A tryptophan on a β-strand is the most distinctive residue of this site on the target, a DUF551 domain-containing protein from Enterobacteriaceae. Near it lie other strand residues and a proline-rich loop.

Target sequence: MINRTKLEHILEYARQQRRFGQHCKIPPGDMVEIVEIAMRKAGNYPVTPDGWISCSERIPAQDDWILIYSKHGEYMAGQVQGEYVELSDGTLSWLGNALYWMPLPEPPQEVNRG

Starting design, a 76-residue minibinder: SDAADEAFIERLIAFLRRLIRALGLDEDEFEAIAEAFPAAYRRASRRQRRRVRKDFLQRVVDFLQESRRRRRRRSQ

Predicted structure:
Amino acid sequence: MINRTKLEHILEYARQQRRFGQHCKIPPGDMVEIVEIAMRKAGNYPVTPDGWISCSERIPAQDDWILIYSKHGEYMAGQVQGEYVELSDGTLSWLGNALYWMPLPEPPQEVNRG
Amino acid sequence: SDAADEAFIERLIAFLRRLIRALGLDEDEFEAIAEAFPAAYRRASRRQRRRVRKDFLQRVVDFLQESRRRRRRRSQ
């Protein structure tokens, strides 16, 4: 993930290039990340509050309770089971459709321990 | 334990409230949705608590989805 220092350097470089009428040479990976950040800020969906995890960086663990934002722009919540998330209505949704997820607070153990 | 259950209820509602706030959605509507969850969870047997959580989460997800649909209609 691009950190603040790297973003500041890219911005300074881009301003210099603009001042002199030059094209910017920015590595494609950095460019993709910058555009993705900007698209998230410009759109109300997907809105990415703090704590969203990209499925491309880390997939959720088995049995986790999670909230998902999907490739189709839909929110879903449920428990991870295999390659799927079991939704509240019992429907299974393929995890491969998830763009972002976040862990929900864990319930207490359901066996007789507090 | 009762303490663990209360902590979970508080953490879940607080988590969802922060999400609703971050998304700029109607917090009063969320509070109305969340109002019944603590009592329902406390009344539920241990076997039924999974369903109570799932029903509550589904209502919150429905709220999130309806809010997205309203915005889509305005954007078109």

All structures and binding changes described here were predicted by computer, and none was measured.

At the start, the binder's first helix lay along the target's Met102 to Pro107. Its third helix ran from the tryptophan, Trp65, past the target's Ser88 to Tyr75 and Gly73. Each variant carried one mutation in the binder and was compared with the working design, the best one up to that point.

## Proline at 54

Lys54→Pro was predicted to diminish binding sharply. In the third helix, the lysine had packed against the target's Trp65 and Ser88 and formed a salt bridge with Glu86. The variant could not be placed reliably on the target. Proline lacks the backbone NH that a helix needs, so it probably distorted this one.

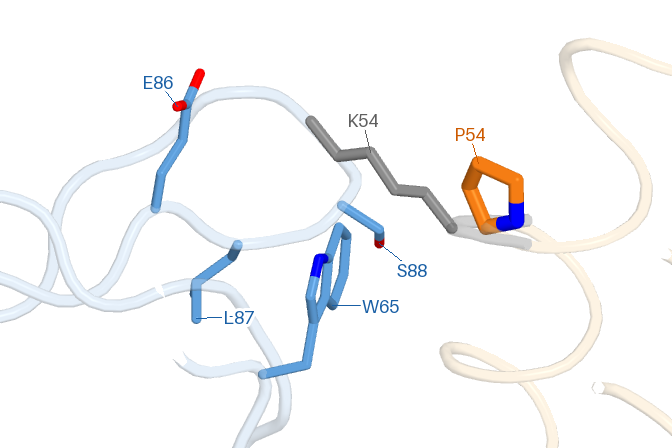
Lys54→Pro near the target's Trp65, Glu86 and Ser88, with the old side chain gray, the new one orange and target residues blue. The close-ups each come from a single predicted structure, whose polar contacts are dashed; a bond that most other predictions lack is treated as absent in the text.

## Leucine at 11

Arg11→Leu left the ranking about where it was. From the first helix, arginine had rested on the target's Pro105 and hydrogen-bonded to the backbone of Glu106. Leucine only grazed Pro105, which suggests that the hydrogen bond was dispensable.

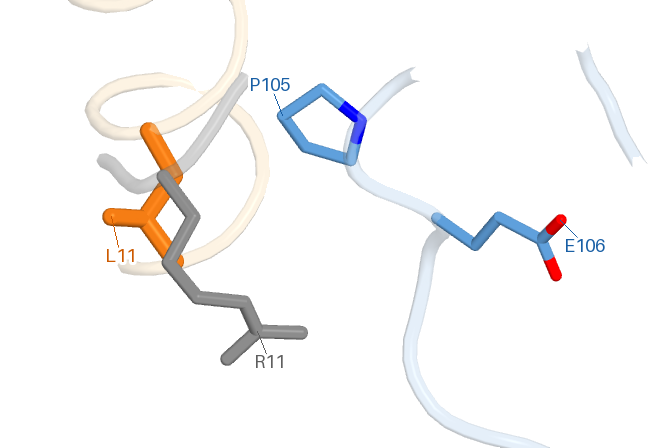
Arg11→Leu beside the target's Pro105 and Glu106.

## Tyrosine at 64

Leu64→Tyr brought a large predicted loss. The leucine, in the third helix, had packed against the target's Tyr75, and with tyrosine no dependable binding arrangement emerged. A rigid ring with a polar tip may not fit where the smaller leucine did.

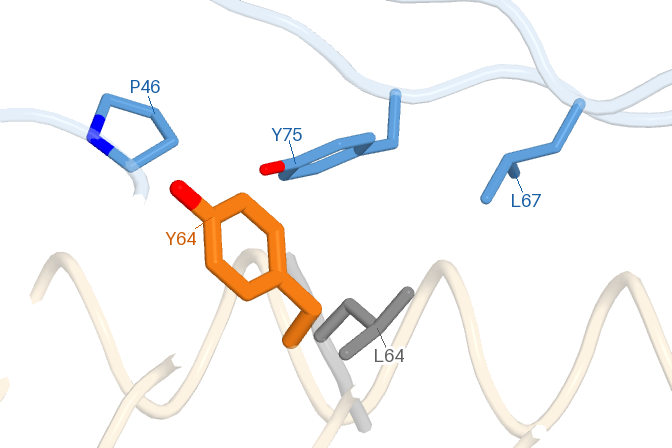
Leu64→Tyr with the target's Pro46, Leu67 and Tyr75.

## Lysine at 23

Leu23→Lys ranked far lower. This first-helix leucine had made a hydrophobic contact with the target's Val47, whereas the variant's placement was uncertain. Putting a charge into a nonpolar contact is costly and may explain the result.

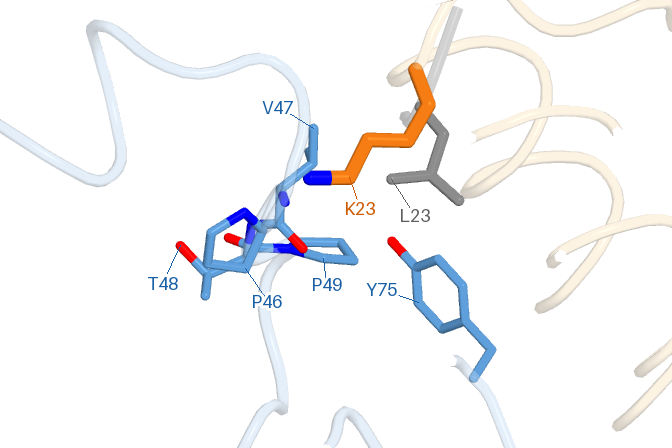
Leu23→Lys, laid onto the earlier design's pose, near the target's Pro46, Val47 and Pro49.

## Arginine at 4

Ala4→Arg made no real difference to predicted binding. Near the start of the first helix, alanine had scarcely reached the target's Pro108, while arginine packed against it. Extra contact at this edge apparently counted for little.

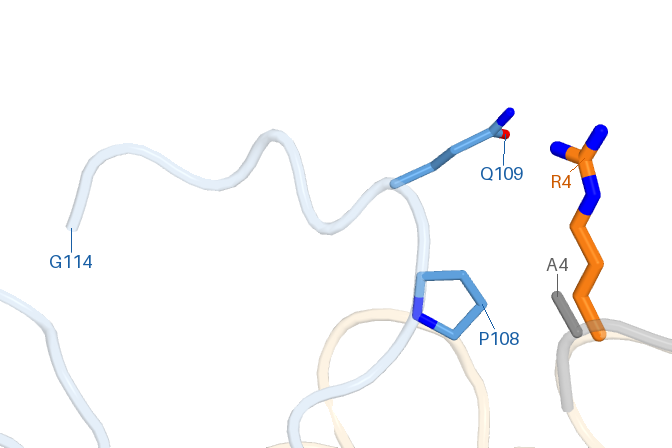
Ala4→Arg near the target's Pro108 and Gln109.

## Glutamate at 8

Phe8→Glu was expected to reduce affinity greatly. The first-helix phenylalanine had covered the target's Pro105, Glu106 and Pro107. Glutamate kept no lasting contact, and the binder sat differently. Aromatic rings pack well on prolines, so this one probably anchored the helix in a way that a carboxylate could not.

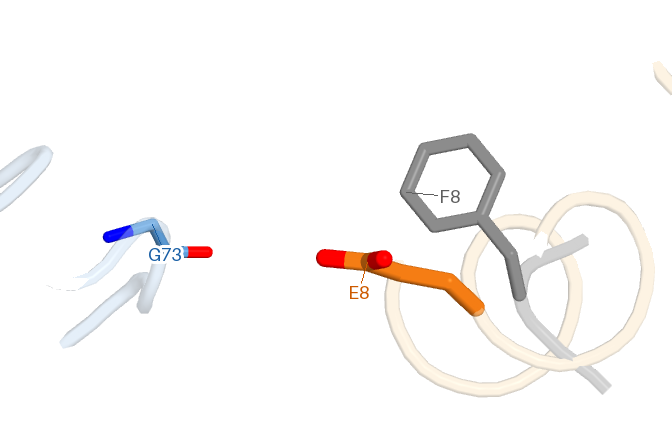
Phe8→Glu, with the old binder laid onto the new pose and the target's Gly73 drawn.

## Phenylalanine at 11

With Arg11→Phe, the design ranked much lower. Arginine's contacts with the target's Pro105 and Glu106 gave way to an unreliable placement. Leucine had shed the same hydrogen bond harmlessly, so the bulky, rigid ring is the likelier cause.

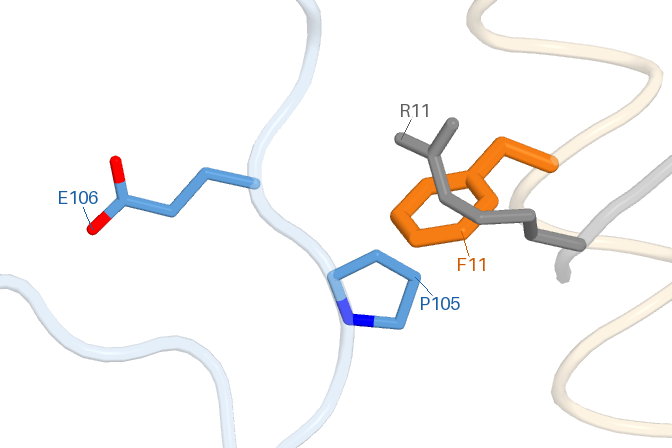
Arg11→Phe beside the target's Pro105 and Glu106.

## Phenylalanine at 71

Arg71→Phe was predicted to diminish binding severely. Late in the third helix, arginine had made no persistent contact with the target. Phenylalanine brushed the target's Tyr45, while the binder's distant Phe8 lost its packing on the target's Pro105. That loss may have mattered, but the local contacts do not explain it.

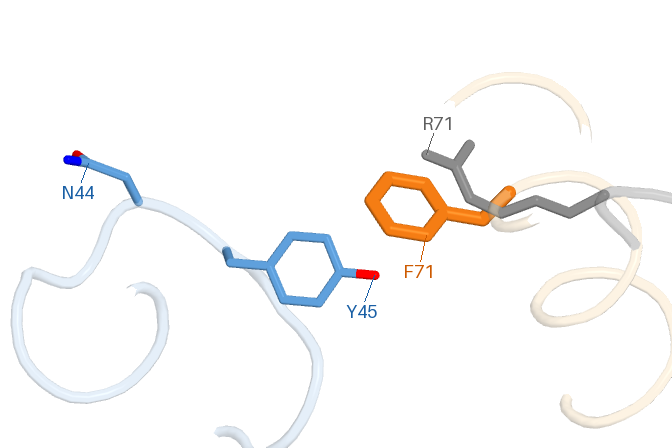
Arg71→Phe near the target's Asn44 and Tyr45.

## Phenylalanine at 22

Ala22→Phe produced a steep predicted loss. The first-helix alanine had only just touched the target's Pro49. Phenylalanine packed on the target's Trp65 and Pro107 instead, with the binder in a different pose. Its new contacts thus seem to have come at the expense of the original fit.

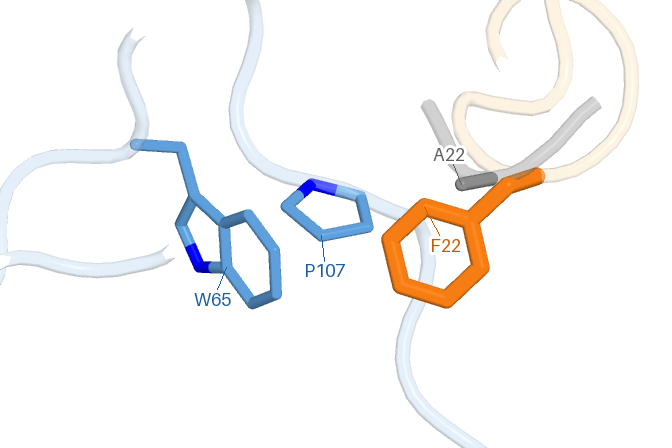
Ala22→Phe, with the old binder laid onto the new pose, near the target's Trp65 and Pro107.

## Leucine at 54

Lys54→Leu was predicted to boost binding. Leucine kept the packing on the target's Trp65 and Ser88 but gave up the salt bridge with Glu86. A nonpolar side chain probably suits the tryptophan better than a charged one, and leucine, unlike proline, favors a helix. This variant became the working design.

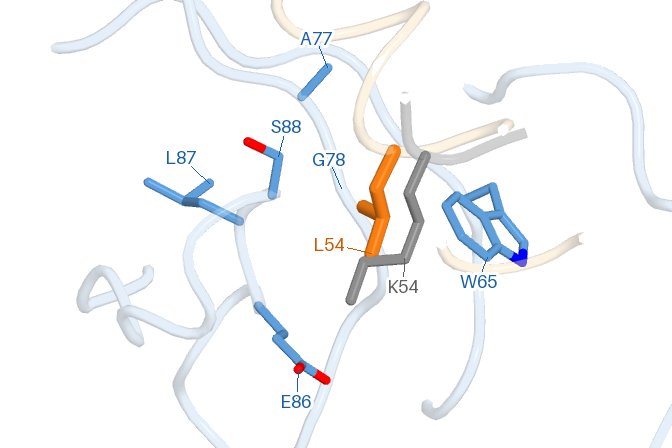
Lys54→Leu among the target's Trp65, Ala77, Glu86 and Ser88.

## Asparagine at 50

Arg50→Asn ranked far below the working design. From the third helix, arginine had packed on the target's Trp65, hydrogen-bonded to Gln79 and formed a salt bridge with Glu86. The variant had no trustworthy pose. Asparagine is uncharged and probably too short to span those partners.

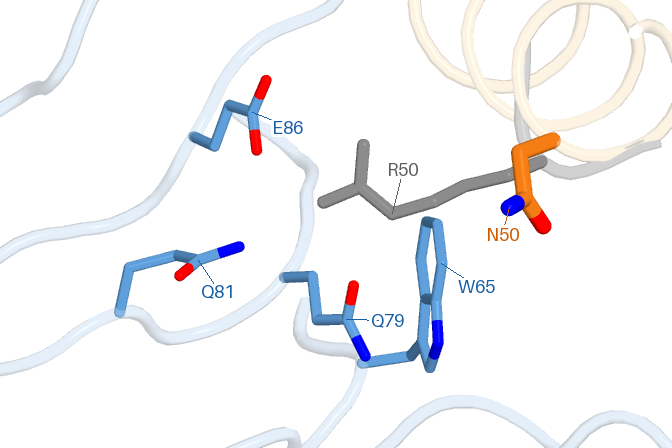
Arg50→Asn, laid onto the earlier design's pose, with the target's Trp65, Gln79 and Glu86.

## Isoleucine at 61

Val61→Ile was expected to reduce affinity. Both side chains packed on the target's Tyr75, Met76 and Ala77. Along the same helix, however, the binder's Leu57 lost contact with the target's Trp65, as did the binder's Gln58 with the target's Ser88. The extra methyl group may have nudged the helix away.

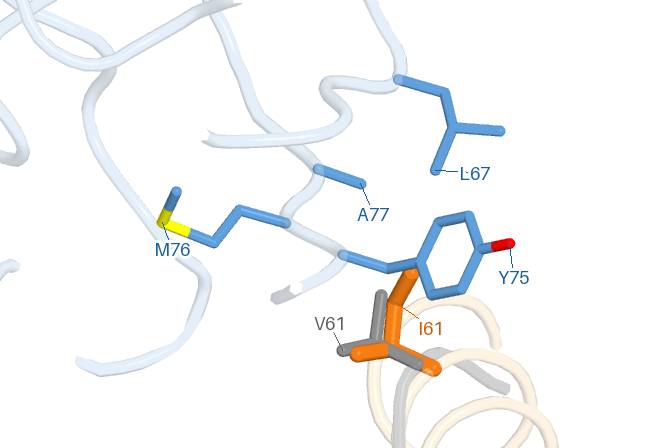
Val61→Ile against the target's Tyr75, Met76 and Ala77.

## Asparagine at 65

Gln65→Asn gave a predicted gain. In the working design, this third-helix glutamine had packed on the target's Glu74 and hydrogen-bonded to the backbone of Tyr75. Asparagine kept both contacts, added a hydrogen bond to Glu74 and packed on Tyr75. The shorter amide may fit this strand more closely. It was carried forward alongside the binder's Leu54.

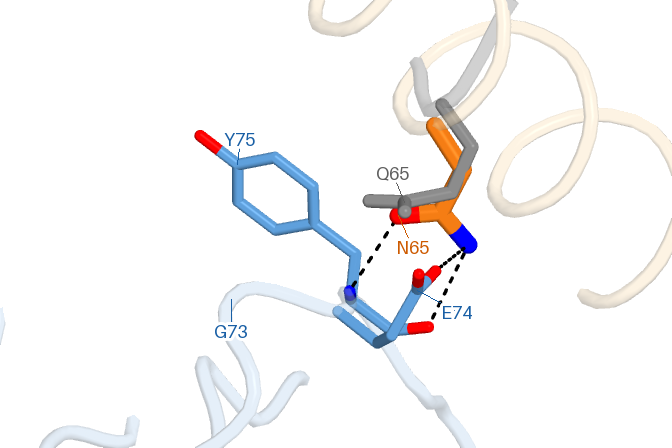
Gln65→Asn beside the target's Gly73, Glu74 and Tyr75.

## Alanine at 71

Arg71→Ala left predicted binding essentially unchanged. Neither side chain held a contact with the target. The earlier loss at this position therefore probably came from adding phenylalanine rather than from removing arginine.

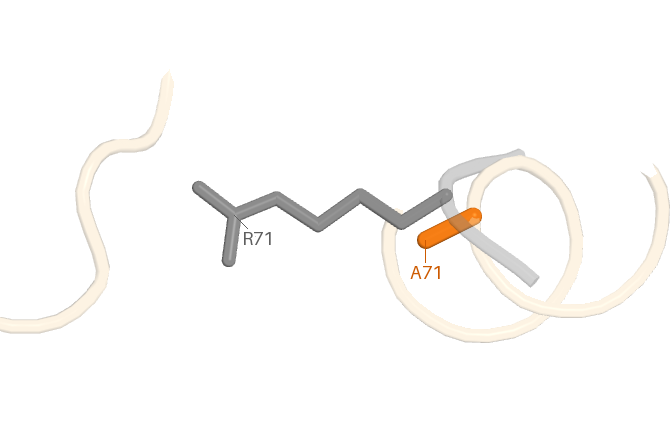
Arg71→Ala, with no target residue close enough to be drawn.

## Phenylalanine at 72

Arg72→Phe ranked level with the working design. This third-helix arginine had no stable partner on the target, and phenylalanine merely skimmed the target's Asn44. The contacts do not show why a ring was tolerated here but not one position earlier.

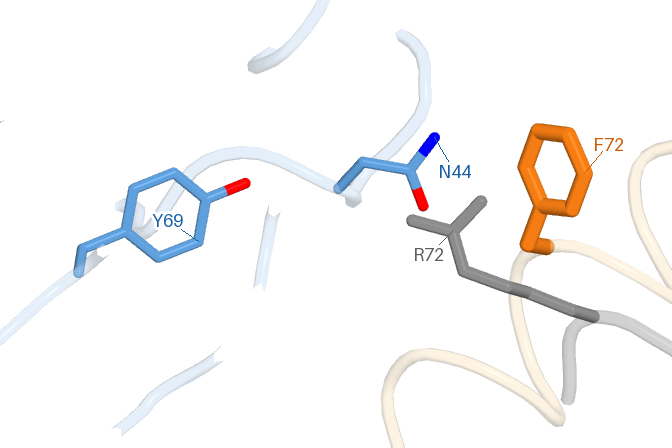
Arg72→Phe near the target's Asn44 and Tyr69.

## Isoleucine at 12

Leu12→Ile brought neither a predicted gain nor a loss. Both isomers packed from the first helix onto the target's Pro105, which seemed to accept either shape.

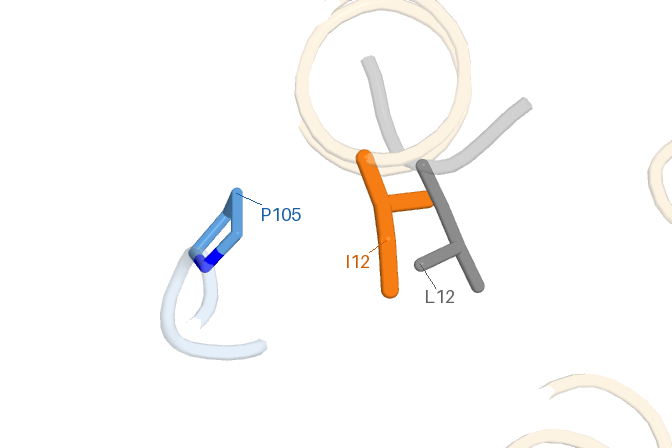
Leu12→Ile against the target's Pro105.

## Arginine at 57

Leu57→Arg was expected to reduce affinity substantially. Like leucine, arginine packed from the third helix on the target's Trp65, Ala77 and Leu104, but other contacts shifted. The binder's Leu19, Leu54 and Leu64 gained contacts with the target's Met102, Ser88 backbone and Leu67, respectively. Meanwhile the binder's Arg11 let go of the target's Pro105 and Glu106, and the binder's Arg50 stopped packing on the target's Trp65. Forcing a long, charged side chain into a hydrophobic patch probably strained the interface.

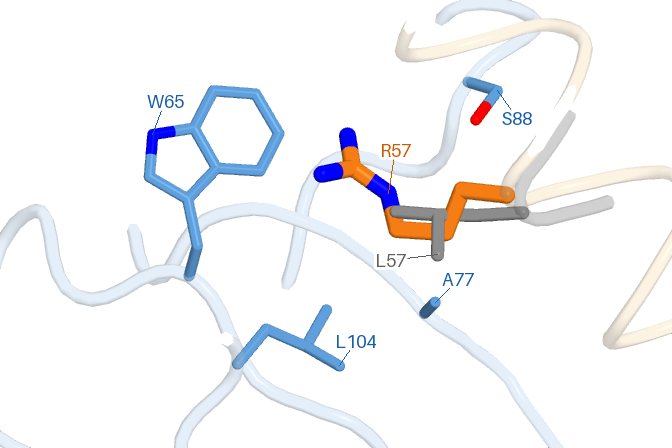
Leu57→Arg among the target's Trp65, Ala77 and Leu104.

## Histidine at 53

Arg53→His was expected to enhance affinity. Both side chains packed from the third helix on the target's Trp65 and Pro107, so the contacts alone do not explain the change. A compact ring may settle against tryptophan and proline more readily than a flexible arginine. The mutation was kept.

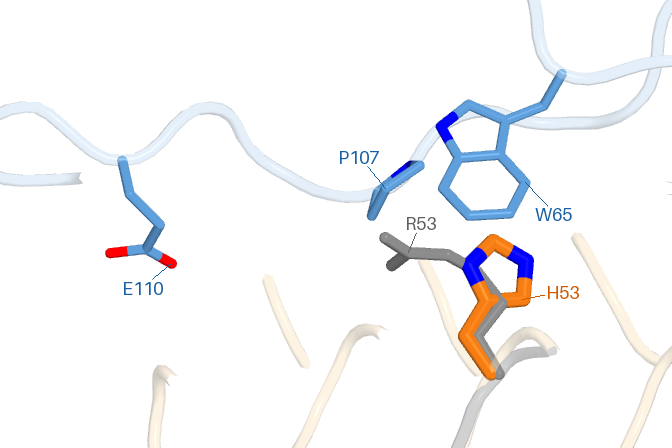
Arg53→His with the target's Trp65, Pro107 and Glu110.

## What the target wants

The best design combined Lys54→Leu, Gln65→Asn and Arg53→His. It ranked far higher than the start, and its interface was predicted with confidence.

Final sequence: SDAADEAFIERLIAFLRRLIRALGLDEDEFEAIAEAFPAAYRRASRRQRRRVHLDFLQRVVDFLNESRRRRRRRSQ

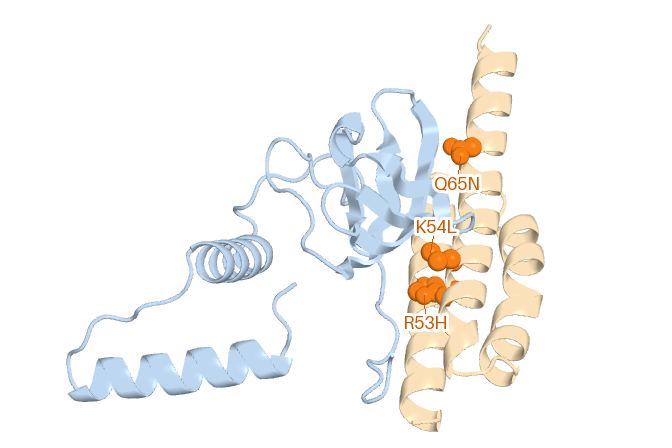
The final complex, with the target pale blue, the binder pale orange and the side chains that differ from the start as orange spheres.

Around the target's Trp65, the predictions favor a largely nonpolar cluster from the binder: histidine at 53 and leucines at 54 and 57. Beside it they favor the binder's long, charged Arg50, which reaches the target's Gln79 and Glu86.

Near the target's Tyr75, they favor modest side chains on the binder: valine at 61, leucine at 64 and asparagine at 65. That asparagine kept its hydrogen bond to the Tyr75 backbone in the final design, though not the one to Glu74.

Along the target's proline-rich loop, they favor the binder's aromatic Phe8, with leucine or isoleucine at 12. The binder's Phe15 also packed there but was never varied.

The predictions argue against a charge at binder positions 8, 23 or 57, proline at 54, a short side chain at 50, and extra bulk at 61 or 64. Phenylalanine is also best avoided at 11, 22 and 71.